How do you hold on to a surface where a helix lies beside the edge of a beta sheet? The strand offers backbone groups for hydrogen bonding, while the helix mixes greasy side chains with acidic ones that are costly to pull out of water. That is the problem posed by our target, the S-adenosylmethionine decarboxylase proenzyme from Thermoplasmatales.

Here is the target: MEVGVGIHIIADFYGVDSELIATTERMYPIIEGAVEYGRLTKISSDYYQFRPKGASGIVLLAESHLSFHTWPEYGLVTLDIYTCGDPKTADDAFAYLVDKLRPTSISTRKIVRGDMIEEAGENQIEEAALH

And here is the starting binder, a nanobody of 123 residues: EVQLVESGGGLVQPGRSLTLSCAASGFTSDDLFTGWYRQAPGKQRELVAAIVPGRIIYADSVKGRFTISRDNAKNSIYLQMNSLRPEDTALYYCAKLAIVGQTATTYDYYMYWGQGTQVTVSS

Folding the sequences together gives this model.
Amino acid sequence: MEVGVGIHIIADFYGVDSELIATTERMYPIIEGAVEYGRLTKISSDYYQFRPKGASGIVLLAESHLSFHTWPEYGLVTLDIYTCGDPKTADDAFAYLVDKLRPTSISTRKIVRGDMIEEAGENQIEEAALH
Amino acid sequence: EVQLVESGGGLVQPGRSLTLSCAASGFTSDDLFTGWYRQAPGKQRELVAAIVPGRIIYADSVKGRFTISRDNAKNSIYLQMNSLRPEDTALYYCAKLAIVGQTATTYDYYMYWGQGTQVTVSS
């Protein structure tokens, strides 16, 4: 069990409705909603509309960030959620995105970031290092 | 080894009820998604119901009629289907986002699927 400075969820959502993910207009409320539902602290966001279709964006959070790219031609959203706060906030944002994007398949990796307290041969975690 | 085995499908008349079960084995207790999908002939597979962190999800077409539940002691997932309609006819799959591999700092999750159980609603 590693102690670090945050949890990074990296996820690929397959089988997402292509029209839903084609524009920043459609993605904006979904992404902003995930931040709100996860009780993450938004600082700013920036979204980019690709031609002819596709969207990218990033939300800067006090706790780090949430970013995404859509691939309407593949029904795919690639996203990541990094938080240095309560790991439950990233899990909640993930759950909201599943509910709104309704993927037919998901692959996900969770990574402990800032693994600076790891010692050779030991993976024990100092609770105080999380704060 | 993760395995998902569905059961409980069959032929039923409209308005009747059916309970699907999914026996899950070989997974850890930590999961990000457990749910039911269905696929009717000629249609895309769709999410029916799911348990995710802090939330239960239902497709709009089944809200109020279907209930997903989980019994951790039996490692089983259930879908109670009430007031069945012909449009509920489909092959129903149990699915779970489960850990495939991990290191001290990395946890990989992939979607596992059962083979499906057929539900046919016909008068």

Numbering is sequential along each chain and follows no antibody scheme. Every structure and binding outcome here comes from computation, and none from experiment.

At the start, the nanobody's CDR3 loop runs along the target's strand, backbone to backbone, while CDR1 and CDR2 lean on the helix. Each trial alters the best design so far and is judged against it.

We begin with G54M and I57E. Binder G54 only grazes target Y37, while I57 rests against target V98, D99 and R102. Predicted binding after these changes is far worse than that of the starting design, which we keep. The variant has no reliable placement. A carboxylate beside target V98 and acidic D99 is a plausible culprit, though the added bulk at 54 may matter too.

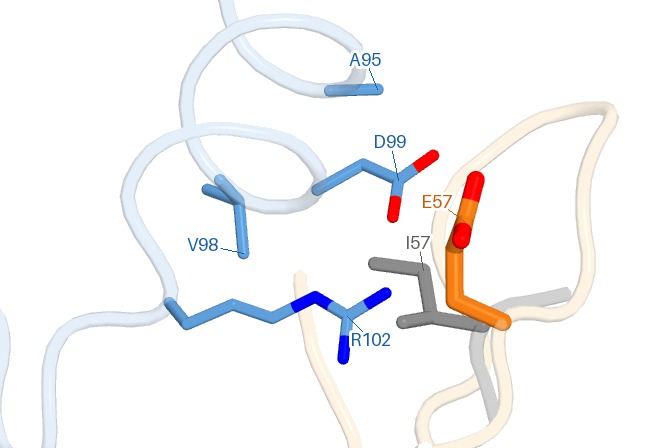
I57E, laid onto the earlier design's pose, with the old side chain gray, the new one orange, and target A95, V98, D99 and R102 blue. The close-ups each come from a single predicted structure, whose polar contacts are dashed; some don't hold up in repeat predictions, and the text doesn't count them.

Next come I57M, D108A and Y109H. Binder I57 sits on the helix, D108 forms a salt bridge with target R109, and Y109 pairs backbones with target T108 while touching K110. Together, the changes sharply decrease predicted affinity. No trustworthy pose emerges, so we can only suspect that removing a charge pair while disturbing two packing sites costs too much.

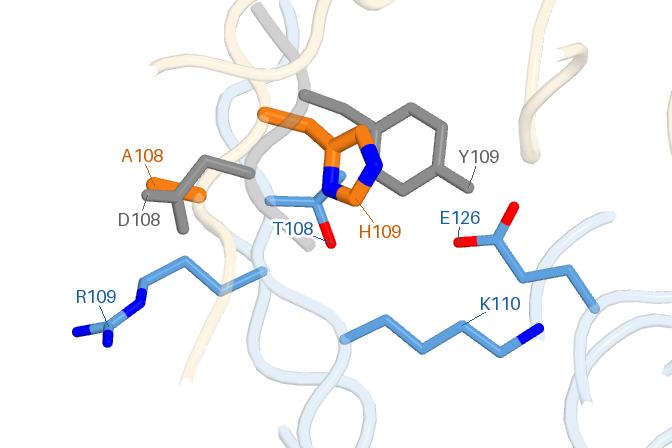
Y109H and D108A, with target T108, R109 and K110.

Now consider P53Y and Y107I. The proline touches target D91, and the tyrosine makes a backbone hydrogen bond with target K110. According to the prediction, this pair makes the binder far better at holding the target, and we carry both forward. Binder I107 keeps the backbone bond. Y53 lies against target D91 and F94 and hydrogen-bonds to K110, while binder F33 and V52 gain hydrophobic contacts. A ring tipped with a hydroxyl seems well suited to this partly greasy, partly charged spot, although we cannot divide the credit between the changes.

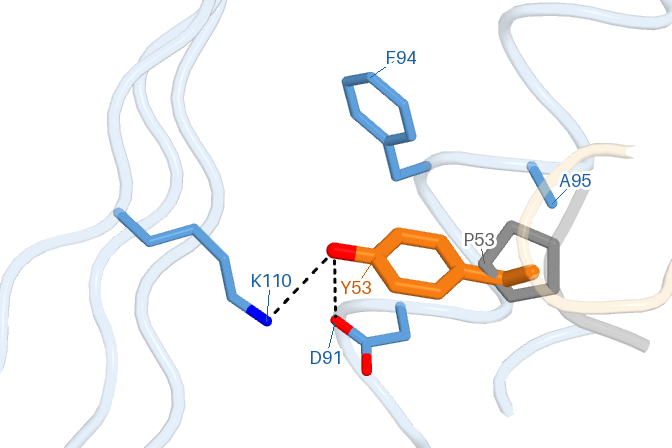
P53Y, among target D91, F94, A95 and K110.

On that design we try F33V, Y53S and M111Y. Binder F33 touches target V98 and I106, Y53 has the contacts just described, and M111 lies on target S105 and I106. The computed verdict is reduced binding. Y111 keeps the methionine's partners, but V33 hardly reaches target I106, and S53 retains only target D91. The smaller side chains probably leave hydrophobic surface uncovered.

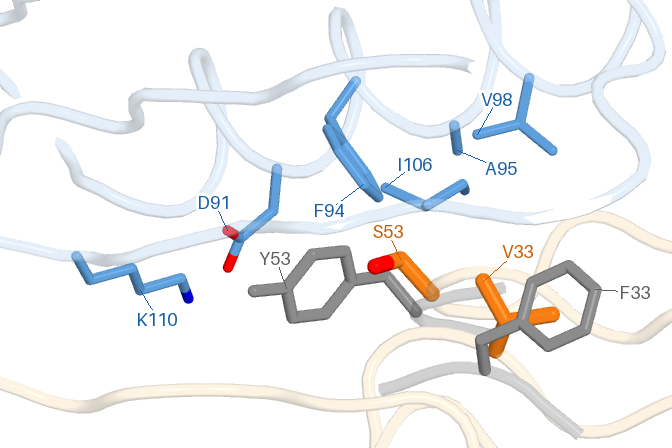
Y53S and F33V, with target D91, F94, V98, I106 and K110.

The next trial combines V52M, I107E and Y109Q. Binder V52 nestles against target F94, A95 and V98; the other two pair with the strand, where Y109 also covers target T108 and K110. For this binder, the combination is predicted to hinder binding severely. Both backbone bonds survive and E107 reaches target M1, but M52 keeps only target A95, Q109 loses the ring's packing, and binder Y53 leaves target F94. Backbone pairing apparently cannot make up for lost side-chain fit.

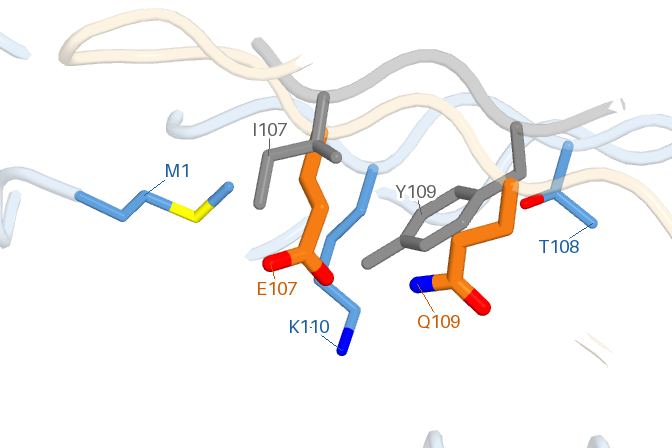
I107E and Y109Q, beside target M1, T108 and K110.

Take Y53K, A59Y and L97Y. Binder Y53 spans target D91, F94 and K110, A59 just brushes target R102, and L97 contacts target I106. Per the model, these changes probably lower affinity a great deal. With no dependable pose, we can only guess that lysine is repelled by target K110, or that the new rings crowd the interface.

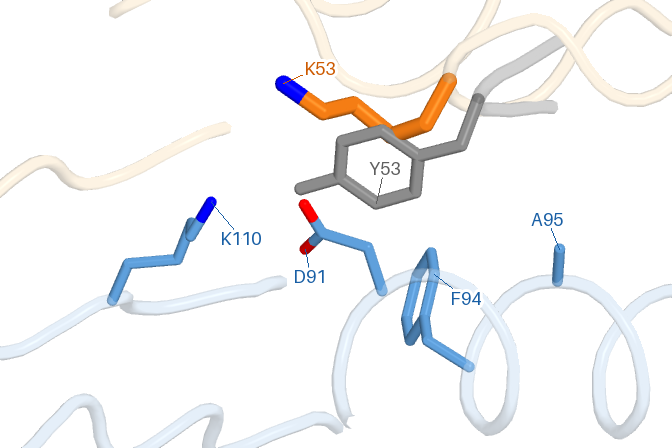
Y53K, with target D91, F94 and K110.

What about Y53D, T106N and Y109N? The two tyrosines sit on the target's helix and strand respectively, and binder T106 touches target I111. Modelled binding afterward is far worse than that of the best design so far. The binder cannot be placed with confidence. Aspartate would face target D91, like charge against like, and losing both rings would presumably compound that.

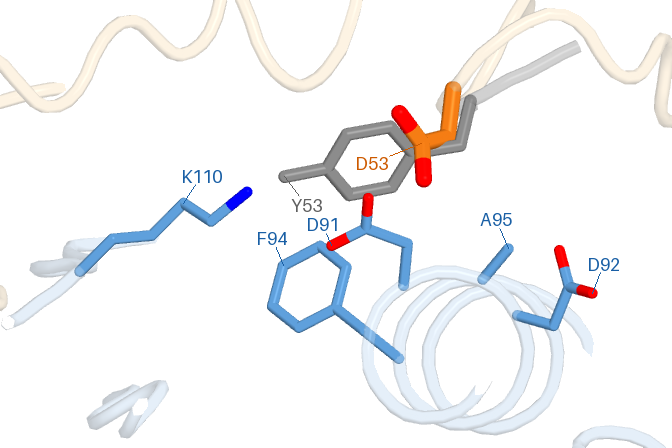
Y53D, overlaid on the earlier design's pose, near target D91, D92, F94 and K110.

We turn to Y53L, R55W and A59Y. Binder Y53 and A59 sit as before, while R55 lies across target A95 and Y96, hydrogen-bonds to target Y37 and forms a salt bridge with target D99. These changes greatly decrease the binder's computed affinity. L53 touches only target D91, W55 keeps much of the packing but neither polar bond, and Y59 scarcely meets target R102. Hydrophobic bulk alone seems a poor match for this helix.

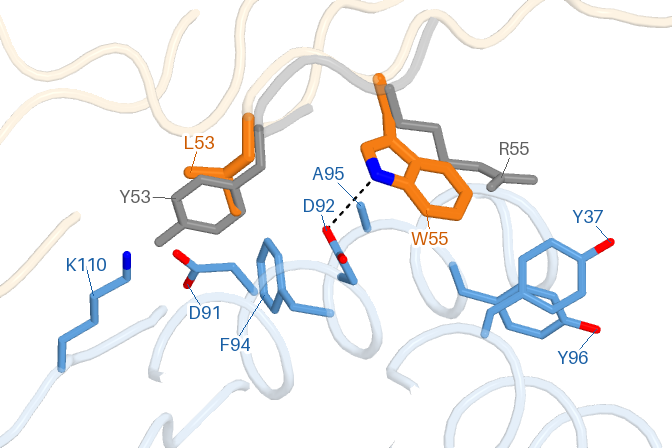
R55W and Y53L, with target Y37, D91, F94, A95 and Y96.

Now we make Y53G, Y58R and T105N. Besides the familiar ring at 53, this involves binder Y58, whose backbone bonds to target R102, and T105, which pairs with target V112 and touches D115. The prediction is that the binder becomes worse at holding the target. N105 preserves the threonine's contacts, whereas G53 and R58 make no lasting ones, so the cost likely lies in CDR2.

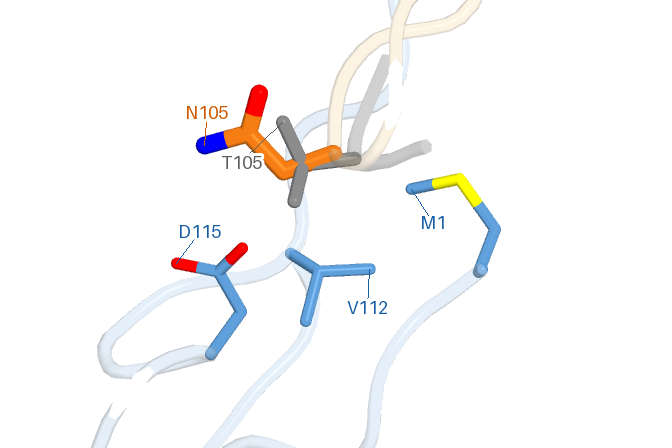
T105N, beside target M1, V112 and D115.

Another trial brings T34A, R55K and Y110E. Binder R55 bonds to target Y37 and D99, while neither T34 nor Y110 touches the target steadily in this design. The predicted verdict is improved binding, and all three changes stay. K55 keeps the salt bridge without the hydrogen bond, E110 hydrogen-bonds to target S107, and binder W113 settles against target S105, although Y109 slips off target K110. Giving an idle position a polar partner may explain the gain, but no change is tested alone.

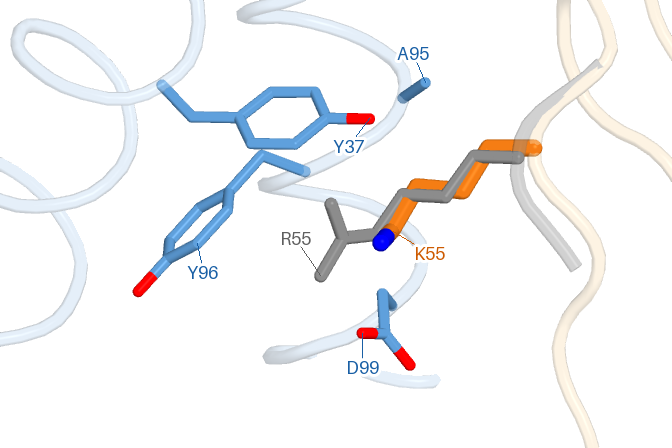
R55K, with target Y37, A95, Y96 and D99.

From there we try L32I, I57R and Y109N. Binder L32 touches target F94, I57 covers target V98, D99 and R102, and Y109 lies on target T108. This set is expected to hinder binding greatly. R57 gains a salt bridge to target D99 and a hydrogen bond to target Y37, yet abandons V98. I32 makes only glancing contact, N109 keeps just its backbone bond, and binder Y53 loses its bond to target K110. The new polar links seem unable to repay the lost packing.

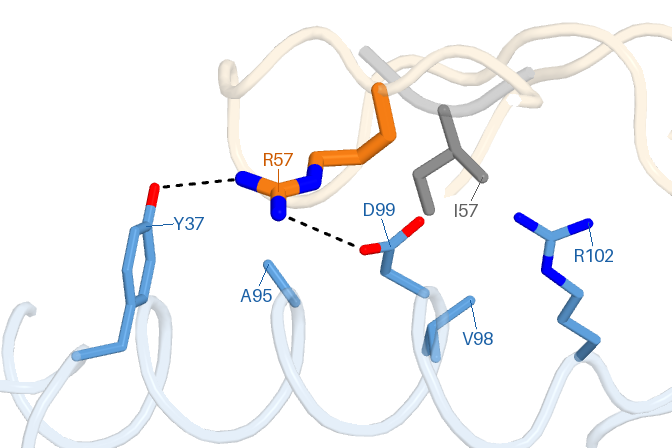
I57R, among target Y37, V98, D99 and R102.

Within CDR3, consider T105Y, I107Y and M111Q. Binder T105 touches target E2, V112 and D115, I107 now touches target M1 as well as pairing with K110, and M111 rests on target S105 and I106. Per the model, the trio probably lowers affinity. Both tyrosines keep the existing contacts, and Y107 and Q111 add hydrogen bonds to the target's backbone. However, Q111 stops packing against target I106 and binder W113 leaves target S105, which may outweigh those bonds.

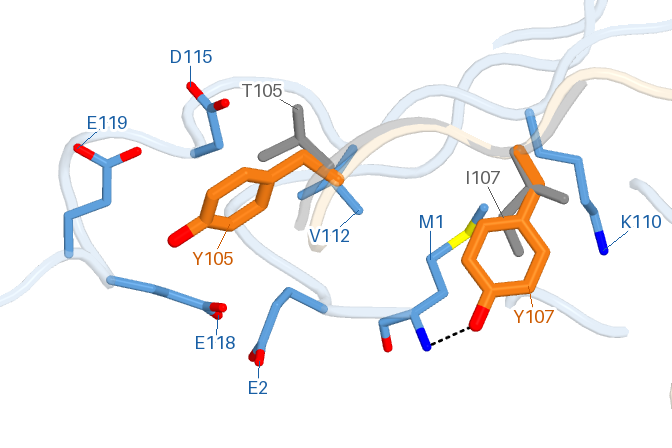
T105Y and I107Y, with target M1, E2, K110, V112 and D115.

Then come T103R and Y109S. Binder T103 has no regular partner, while Y109 holds target T108 through both backbone bonding and packing. Computed binding after this pair is worse than that of the best design so far. R103 also finds no partner, and S109 keeps only the backbone bond. That points toward the missing ring, though an effect of the added charge remains possible.

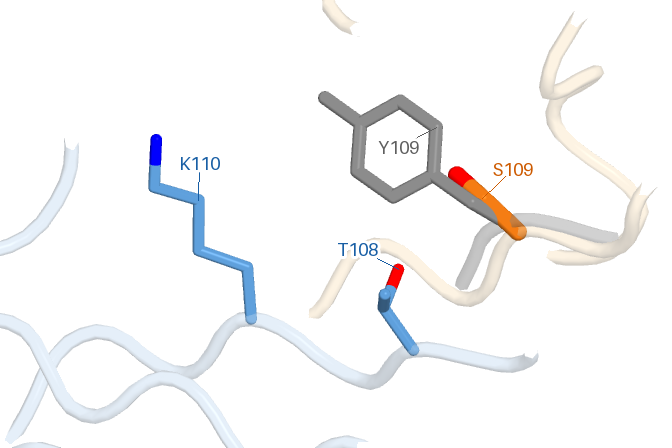
Y109S, beside target T108 and K110.

Suppose we make F33V, L97V and D108Q. Binder F33 and L97 converge on target I106, with F33 also on V98, and D108 pairs with target R109. The changes steeply decrease predicted affinity. There is no credible pose to inspect, but shorter side chains could open a gap over target I106, and neutral glutamine cannot replace a salt bridge.

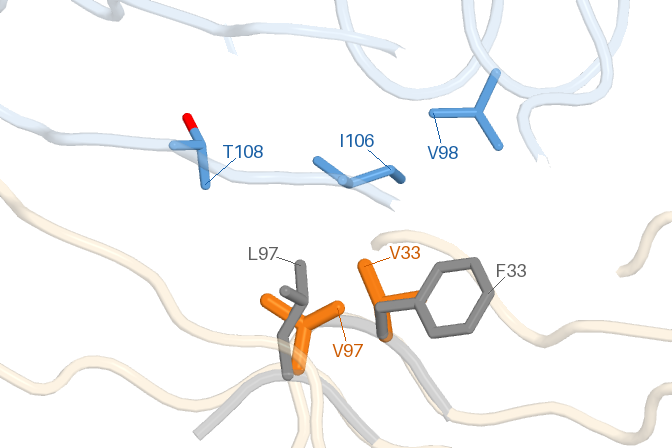
F33V and L97V, placed on the earlier design's pose, with target V98, I106 and T108.

Next are Y58H, A104P and D108Y. Binder Y58 and A104 use their backbones to bond with target R102 and E2 respectively, and D108 still pairs with target R109. According to the prediction, the binder becomes far worse at holding the target. Its position is uncertain, so we rely on chemistry: proline lacks an amide hydrogen and restricts the backbone, and tyrosine removes the charge at 108. Either could unsettle CDR3.

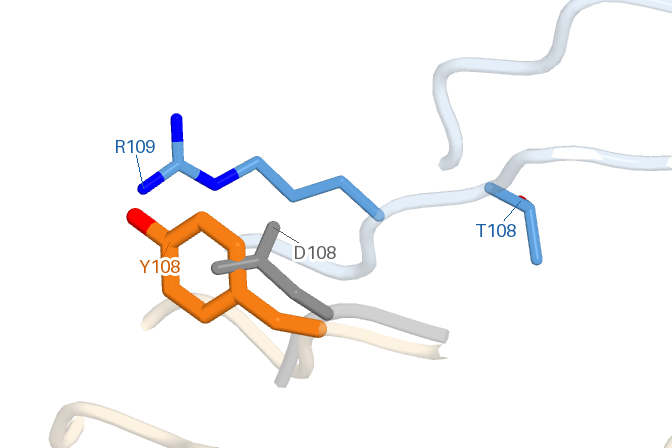
D108Y, set onto the earlier design's pose, beside target T108 and R109.

Now take Y53S, K55L and E110Y. Binder Y53 here hydrogen-bonds to target D91 and K110 and touches F94, K55 pairs with target D99, and E110 bonds to target S107. The modelled verdict is reduced binding. All those polar bonds disappear, leaving S53 against target D91, L55 against target Y37 and A95, and Y110 without steady contact. The loss may well be shared among the three.

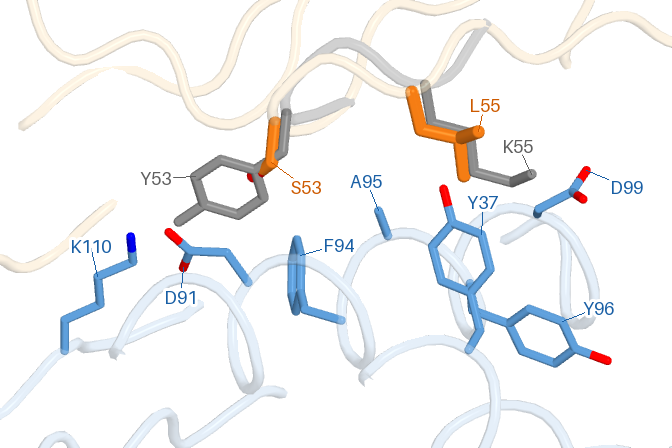
K55L and Y53S, with target Y37, D91, F94, A95 and D99.

We move to Y53R and I107T. The tyrosine engages target D91, F94 and K110, and the isoleucine touches target M1 while pairing with K110. For this binder, the pair is predicted to hinder binding. R53 forms a salt bridge with target D91, but leaves F94 and brings positive charge near K110. T107 keeps its backbone bond and loses target M1. One attractive charge pair probably cannot offset nearby repulsion and thinner packing.

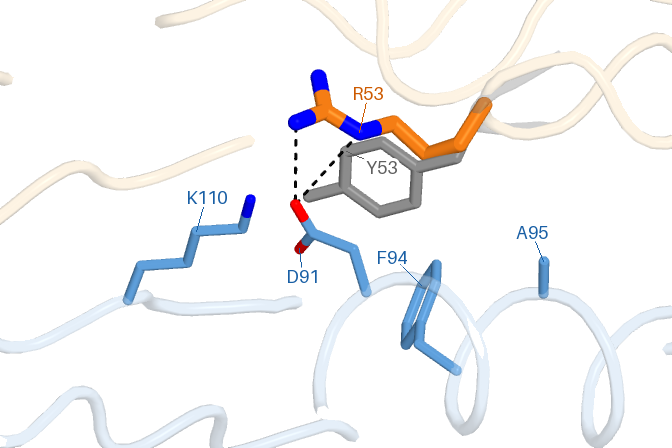
Y53R, among target D91, F94, A95 and K110.

Consider L32A, K55N and I107V. Binder L32 touches target F94, K55 lies on target Y37 and A95 while pairing with D99, and I107 meets target M1 and K110. Per the model, these changes probably boost affinity, and we keep them. A32 only skims target F94, and V107 preserves the isoleucine's contacts. N55 retains the packing on target Y37 and A95, and trades the salt bridge for hydrogen bonds to target Y37 and D92. A short amide may fit here with less loss of flexibility than lysine, though the other changes could contribute.

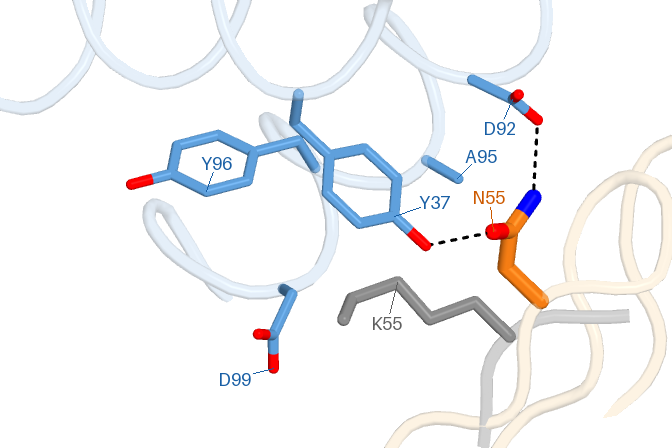
K55N, with target Y37, D92, A95 and D99.

That gives us the best design overall, carrying L32A, T34A, P53Y, R55N, Y107V and Y110E. Its interface is confidently modelled, and its predicted binding is far better than at the start.

Here is its sequence: EVQLVESGGGLVQPGRSLTLSCAASGFTSDDAFAGWYRQAPGKQRELVAAIVYGNIIYADSVKGRFTISRDNAKNSIYLQMNSLRPEDTALYYCAKLAIVGQTATTVDYEMYWGQGTQVTVSS

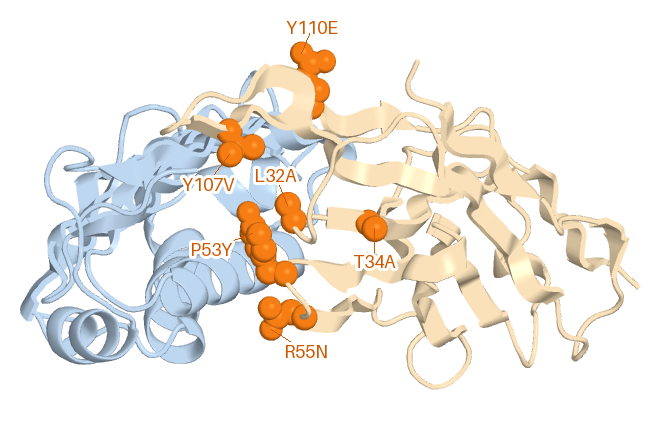
The whole final complex, with the target pale blue, the binder pale orange, and side chains that differ from the start as orange spheres.

So what does this target want? Because changes always come in groups, we are reading patterns. On the helix, the predictions favor tyrosine at binder position 53, where it reaches both target F94 and K110; every trial that replaces it fares worse. Around it they favor hydrophobic packing from binder F33, V52 and I57, and a polar residue at 55, where asparagine serves without a salt bridge.

Along the strand, they favor backbone pairing through binder positions 105, 107 and 109, with a branched hydrophobic residue at 107, aspartate at 108 facing target R109, and tyrosine at 109. Binder M111 helps cover target I106. They disfavor shrinking the aromatic residues at 33, 53 and 109, putting charge at 53 or 57, and giving up snug hydrophobic contact merely to add a polar bond.